User: The target is a thioesterase domain-containing protein from Sulfolobaceae.

Target sequence: MSVTQQDLITYIESHPMSKLLELKVEEITEDRVVVKFPFKELISIPGDMVHGGISMYVLDTVCWSVARLVSDTQVLTLELKFSFLEPLKGKEFRVIGKILKKGKRTIFAEGEIYNDKGKLCVKALGTFMKVN

Starting minibinder: SSEEVWDKMEELYVALHELLVESRNDPEKFKVAADAKMVALDAMIKVILNEDSQSEEAMRKLLKIQVEAARPVYEKLGLPVSELEKYLQ

This is the structural model for those sequences.
């Protein structure tokens, strides 16, 4: 069953973890999901950088969301690959999920986190399987 | 067409994933299935990221690589290797 943009906003923003992070949807288009979240000491590690696990959570959220958006059925994550390119530091972060390829059985999505200077800090490649 | 070749690459990748799940309690079977699944995934990623890999001819070469990686999985699991020929049609 297909999902609406409002369904995705609710999915992304209403989860208790997302409320803790203050994760907010900035944009949803036909093949793209963009969210933002602020820096908080609660989610940091020494050096005022975001914990890598938080980065993985938000990237999973946007990759799955954009994959679900373009799917007429539920999707299951098969693989998530993360590349940590630079410590994630700053006051606010933008997370972008976009479709790389949609097939009959699989969906490939890409996720990116940018700091508030516009620098790419973390990248993800997500592989999803459509379920009947 | 290149779309038809993609469909076959996709089907074989999903089949290898399913064989990996079935093999989770047998380390030797799991290893051979995991290796094959990673080869299949790499081939699909090349098609996605590299325009030189998106022609039907290039994709058929990548699909053949997937099939060759899948052959030892079928052998190890006792599945008919001849079933892999459908992907090369």
């Amino acid at each position: 069953m297909s999902v609406t943009q409002q369904d995705l906003i609710t999915y992304i923003e209403s989860h208790p973890m997302s409320k803790l992070l203050e994760l907010k949807v900035e944009e949803i288009t036909e093949d793209r999901v963009v969210v933002k979240f602020p820096f908080k000491e609660l989610i940091s590690i020494p050096g005022d950088m975001v914990h890598g696990g938080i980065s993985m959570y938000v990237l999973d959220t946007v990759c799955w969301s954009v994959a679900r958006l373009v799917s007429d059925t539920q999707v299951l994550t098969l693989e998530l690959k993360f590349s940590f390119l630079e410590p994630l530091k700053g006051k606010e972060f933008r997370v972008i999920g976009k479709i790389l390829k949609k097939g009959k059985r699989t969906i490939f999505a890409e996720g990116e986190i940018y700091n508030d200077k516009g620098k790419l800090c973390v990248k993800a490649l997500g592989t999803f399987m459509k379920v009947n | 067409s290149s779309e038809e070749v993609w469909d076959k690459m996709e089907e074989l990748y999903v089949a290898l994933h399913e064989l990996l799940v079935e093999s989770r309690n047998d380390p030797e079977k799991f290893k051979v299935a995991a290796d094959a699944k990673m080869v299949a995934l790499d081939a699909m990623i090349k098609v996605i990221l590299n325009e030189d890999s998106q022609s039907e001819e290039a994709m058929r070469k990548l699909l053949k690589i997937q099939v060759e990686a899948a052959r030892p999985v079928y052998e190890k699991l006792g599945l008919p290797v001849s079933e892999l020929e459908k992907y090369l049609q």

Reply: All structures and outcomes here come from comparing computer predictions of the interface, not from measurements.

User: What does Glu10Ile do to the binder?

Reply: Glu10, in helix 1, lies against target residues Gly103 to Thr106, hydrogen-bonding to the backbone of Lys104, Arg105 and Thr106 and to the Thr106 side chain. The substitution is predicted to be severely damaging. No reliable binding arrangement emerges, probably because isoleucine's side chain cannot form those bonds.

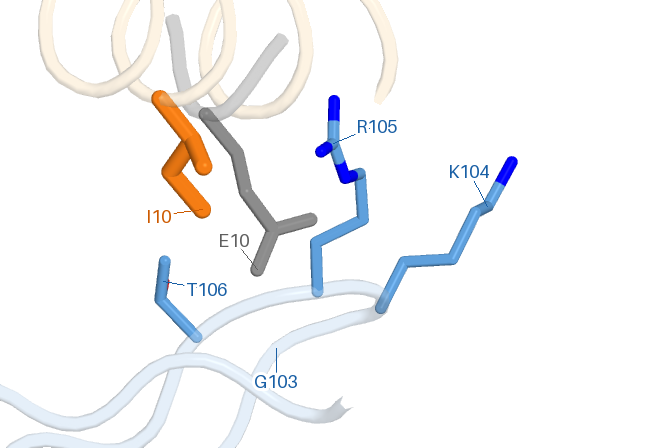
Glu10Ile, with the old side chain gray, the new one orange, and target residues Gly103 to Thr106 blue. Each close-up shows one of several predicted models, with close polar atoms joined by dashes; the discussion ignores those that don't recur across predictions.

User: What about Glu18Ser with Ile48Lys?

Reply: Glu18 grazes the target's Arg105, while Ile48, in helix 2, rests on its Leu100, Lys101 and Phe108. The pair is expected to hurt badly, and the binder's placement becomes uncertain. Lysine may be unwelcome on a greasy patch beside another positive charge, though neither substitution is isolated.

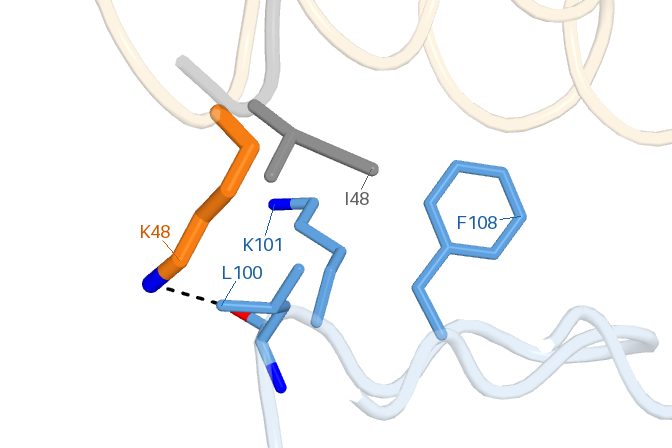
Ile48Lys beside target residues Leu100, Lys101 and Phe108.

User: And Met38Gln?

Reply: Met38, in helix 2, has no lasting contact with the target. Glutamine is predicted to be advantageous and enters the working design. It makes no stable contact either, but binder Tyr13 gains a hydrogen bond to target Glu79, and binder Ile45 meets target Phe108, suggesting an indirect effect.

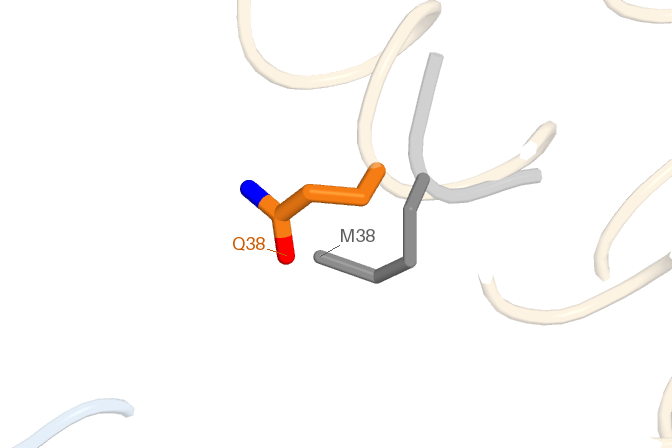
Met38Gln, with no target residue near enough to draw.

User: How does Asp7Glu fare?

Reply: Asp7, in helix 1, leans on target Lys104 and forms a salt bridge with it. The substitution is predicted to strengthen binding and is kept. Glu7 still touches Lys104 without the bridge, while binder Glu18 gains one to target Arg105. Binder Trp6, Glu10 and Tyr13 also lose contacts, so the cause is unclear.

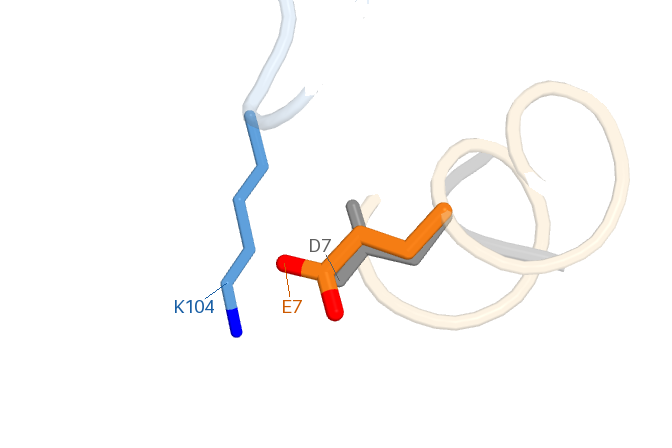
Asp7Glu beside target Lys104.

User: What if Glu10Arg comes with Leu41Asn?

Reply: Glu10 holds the target loop around Lys104, and Leu41, in helix 2, covers target Phe108. This trial is predicted to destabilize the complex greatly, leaving no dependable pose. Reversed charge at the loop and lost hydrophobic packing could both contribute.

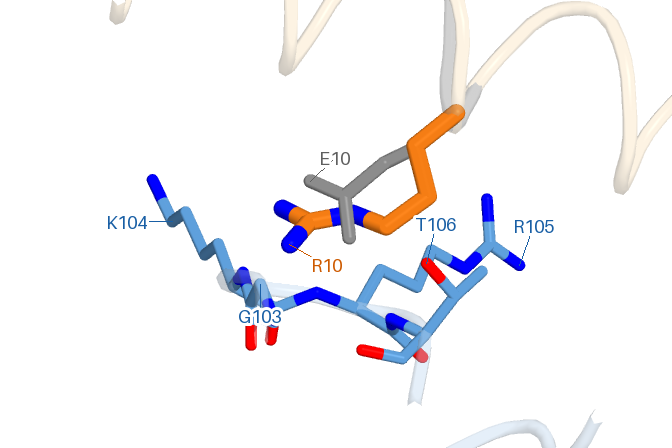
Glu10Arg laid onto the earlier design's pose, with target residues Gly103 to Thr106.

User: What happens with Glu10Asp?

Reply: Besides its hydrogen bonds, Glu10 fits against target Gly103, Arg105 and Thr106. Aspartate is predicted to weaken binding sharply. It keeps the hydrogen bonds but loses the Gly103 contact, and new contacts from binder Trp6 and Tyr13 do not compensate. Reach therefore seems to matter as well as charge.

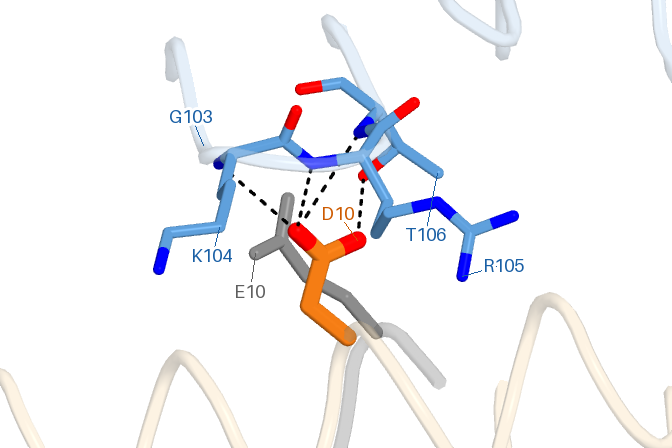
Glu10Asp with target residues Gly103 to Thr106.

User: And Trp6Leu?

Reply: Trp6, in helix 1, lies against target Lys101. Leucine is expected to hurt considerably. It only brushes Lys101, and binder Glu10 and Glu18 lose their packing and salt bridge, respectively, with target Arg105. The broad ring may help seat the helix.

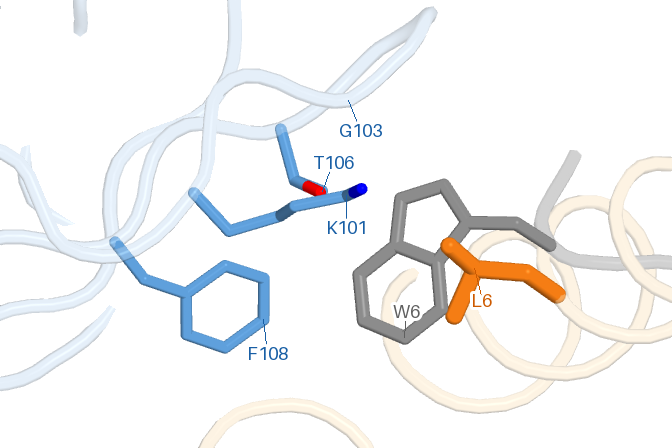
Trp6Leu with target Lys101, Gly103, Thr106 and Phe108.

User: What does Val14Ala do?

Reply: Val14, in helix 1, nestles against target Arg105 and Met129. The substitution is predicted to be damaging. Alanine scarcely reaches either residue, so valine's extra bulk probably supplies useful packing.

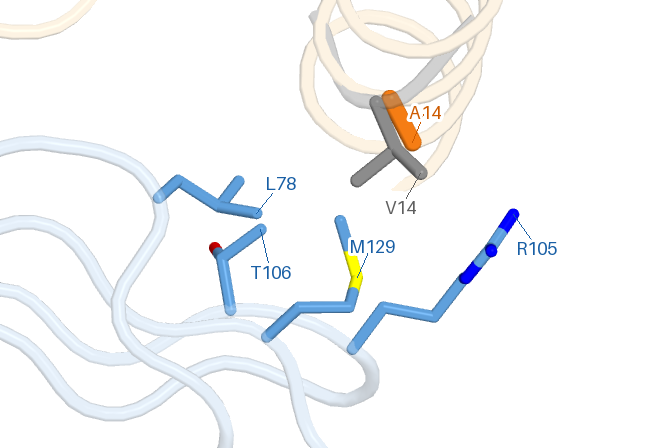
Val14Ala with target Leu78, Arg105, Thr106 and Met129.

User: How about Glu10Tyr?

Reply: Glu10 hydrogen-bonds to the target loop's backbone. Tyrosine is predicted to be highly damaging. The binder finds no convincing position, plausibly because a bulky neutral ring cannot replace a carboxylate there.

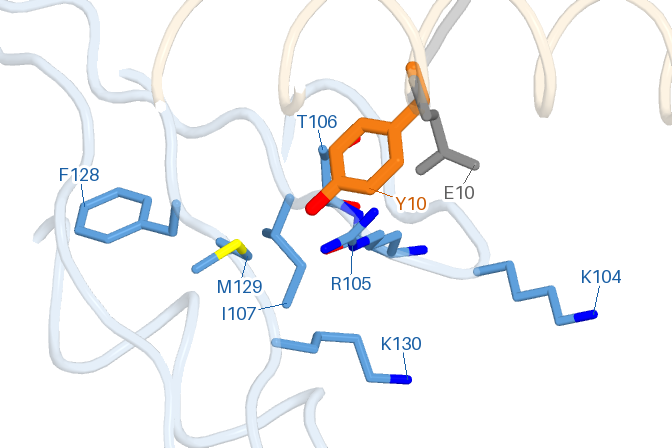
Glu10Tyr laid onto the earlier design's pose, with target residues including Lys104, Arg105, Thr106 and Met129.

User: And Lys37Arg?

Reply: Lys37, in helix 2, forms a salt bridge with target Glu79 and a hydrogen bond to the backbone of target Leu78. Arginine is predicted to weaken binding. It rests on Glu79 and retains the bridge but loses the backbone bond, which may suit lysine's compact tip better.

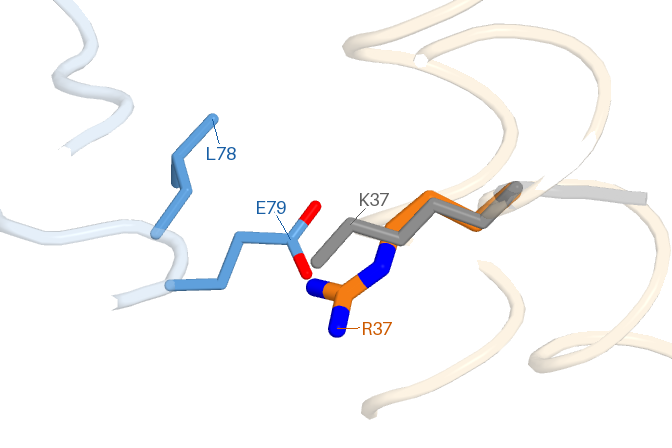
Lys37Arg with target Leu78 and Glu79.

User: What about Tyr87His?

Reply: Tyr87, in helix 4, makes no consistent target contact. Histidine is predicted to be tolerated, with little change, and is not adopted. It also stays off the target, and binder Glu18 loses its salt bridge to target Arg105 at no apparent cost.

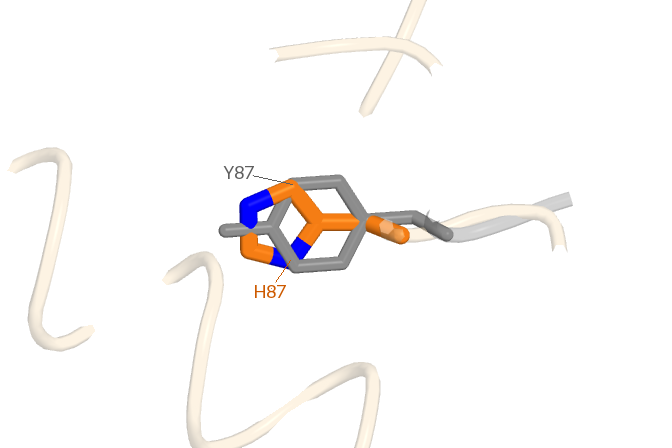
Tyr87His, with no target residue near enough to draw.

User: What do Lys31Ala and Leu49Phe do together?

Reply: Both sit in helix 2, and neither original residue steadily touches the target. The pair is predicted to stabilize the complex, and both join the working design. Ala31 remains out of contact, while Phe49 reaches target Leu100. Added hydrophobic packing is a plausible reason, but this trial cannot apportion the credit.

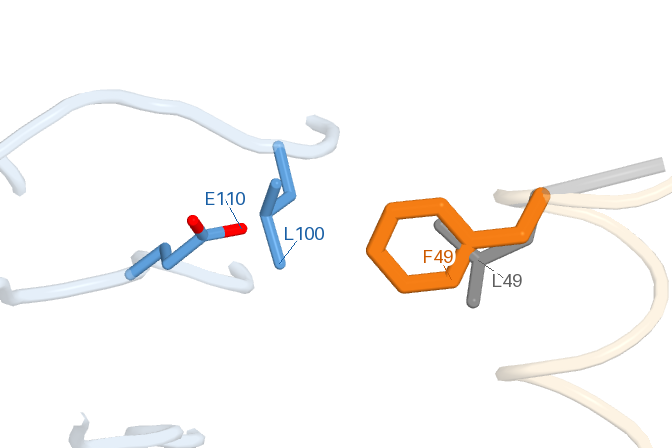
Leu49Phe with target Leu100 and Glu110.

User: How does Glu11Asp fare?

Reply: Glu11, in helix 1, forms a salt bridge with target Arg105. Aspartate is expected to be neutral, and Glu11 stays. The bridge survives, suggesting that either acid has enough reach.

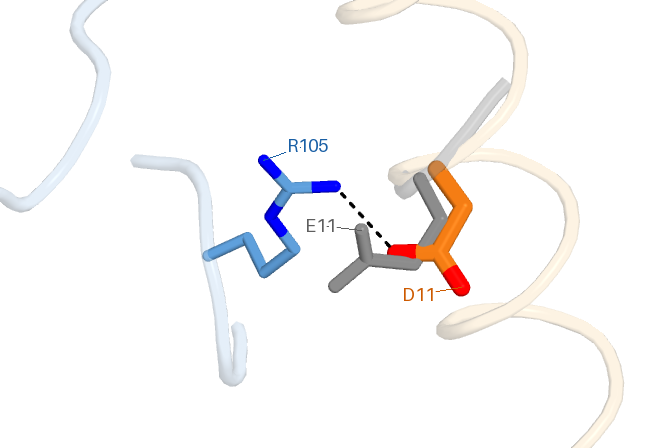
Glu11Asp beside target Arg105.

User: And Glu10Lys with Ile45Met?

Reply: Glu10 grips the target loop, while Ile45, in helix 2, touches target Phe108 and Leu125. Together the substitutions are predicted to weaken binding drastically, with no trustworthy arrangement. Lysine probably suits the loop's backbone amides poorly, although methionine's share is unknown.

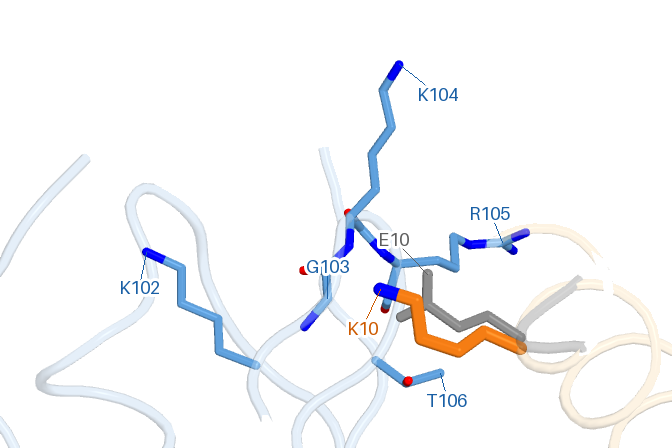
Glu10Lys laid onto the earlier design's pose, with target residues Lys102 to Thr106.

User: What about Glu10Tyr with Phe49Leu?

Reply: Glu10 bonds to the same loop, and Phe49 lies on target Leu100. This combination is expected to hurt severely. The pose is unresolved, as with tyrosine alone, so it says little about position 49.

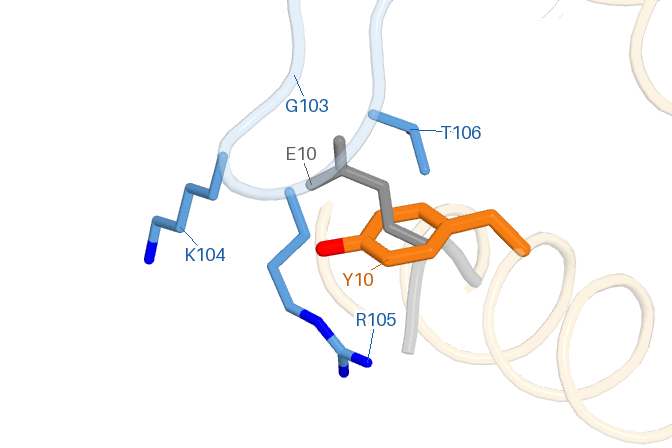
Glu10Tyr with target residues Gly103 to Thr106.

User: What does Ala15Asp do?

Reply: Ala15, in helix 1, has no persistent target contact. Aspartate is predicted to be tolerated without benefit and is not kept. It just skims target Arg105, perhaps too lightly for the opposite charges to matter.

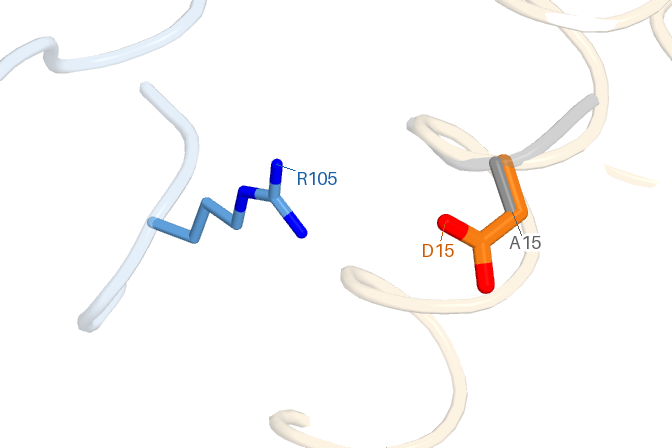
Ala15Asp beside target Arg105.

User: And Ile48Thr?

Reply: Ile48 sits against target Lys101 and Phe108. Threonine is predicted to destabilize the complex substantially. It touches target Leu100 and Lys101, but both it and binder Ile45 lose Phe108. That ring seems to need a larger, nonpolar partner here.

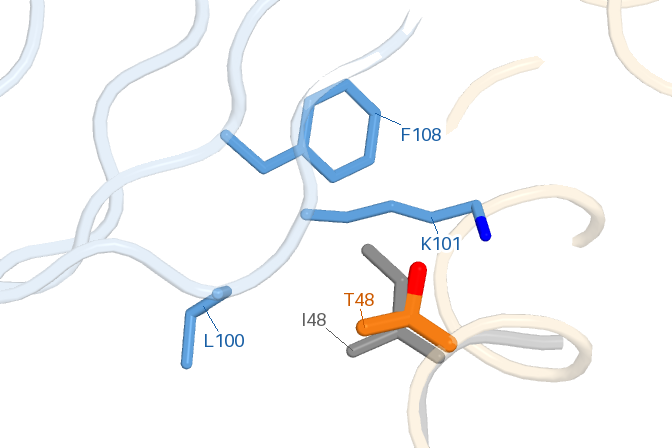
Ile48Thr with target Leu100, Lys101 and Phe108.

User: How about Glu10Gln with Glu18Gly?

Reply: Glu10 hydrogen-bonds to the target loop, whose Arg105 Glu18 only grazes. The pair is predicted to be very damaging, and the binder cannot be placed reliably. Glutamine keeps the length but removes the charge, while glycine may loosen helix 1; either could be responsible.

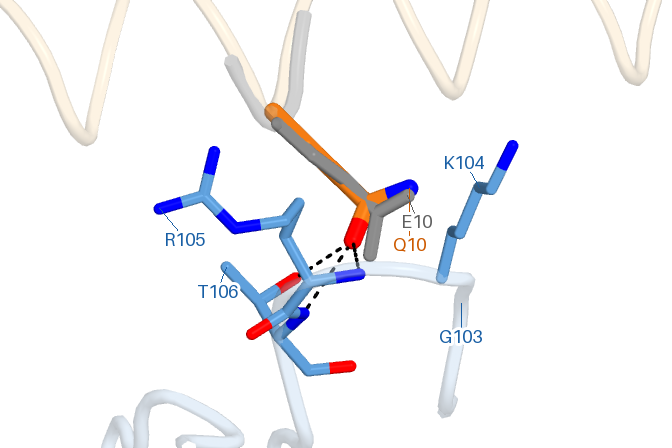
Glu10Gln with target residues Gly103 to Thr106.

User: Which design comes out best overall?

Reply: It is the working design carrying Asp7Glu, Lys31Ala, Met38Gln and Leu49Phe. Together these are predicted to strengthen binding greatly over the start, with a confidently modelled interface.

Final sequence: SSEEVWEKMEELYVALHELLVESRNDPEKFAVAADAKQVALDAMIKVIFNEDSQSEEAMRKLLKIQVEAARPVYEKLGLPVSELEKYLQ

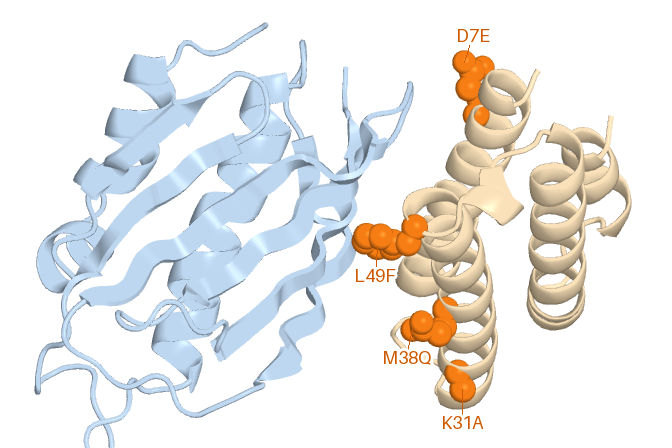
The final complex, with the target pale blue, the binder pale orange, and side chains that differ from the start as orange spheres.

User: What does this target want from a binder?

Reply: Above all, the predictions favor glutamate at binder position 10, apparently for the charge and reach to engage target Gly103 to Thr106. Nearby, they favor a large aromatic at position 6 against target Lys101, valine's bulk at 14 against target Arg105 and Met129, and glutamate over aspartate at 7. Either acid serves at 11.

On helix 2, they favor hydrophobic cover for the target's Leu100, Phe108 and Leu125. Binder Leu41, Met44, Ile45, Ile48 and Phe49 supply it, with the clearest evidence for Ile48. Binder Lys37 is preferred to arginine beside target Leu78 and Glu79. Binder Tyr13 and His17 also rest on Leu78, though neither is varied.

The predictions argue against replacing binder Glu10, even with aspartate, shrinking Trp6 or Val14, or putting a polar side chain at position 48.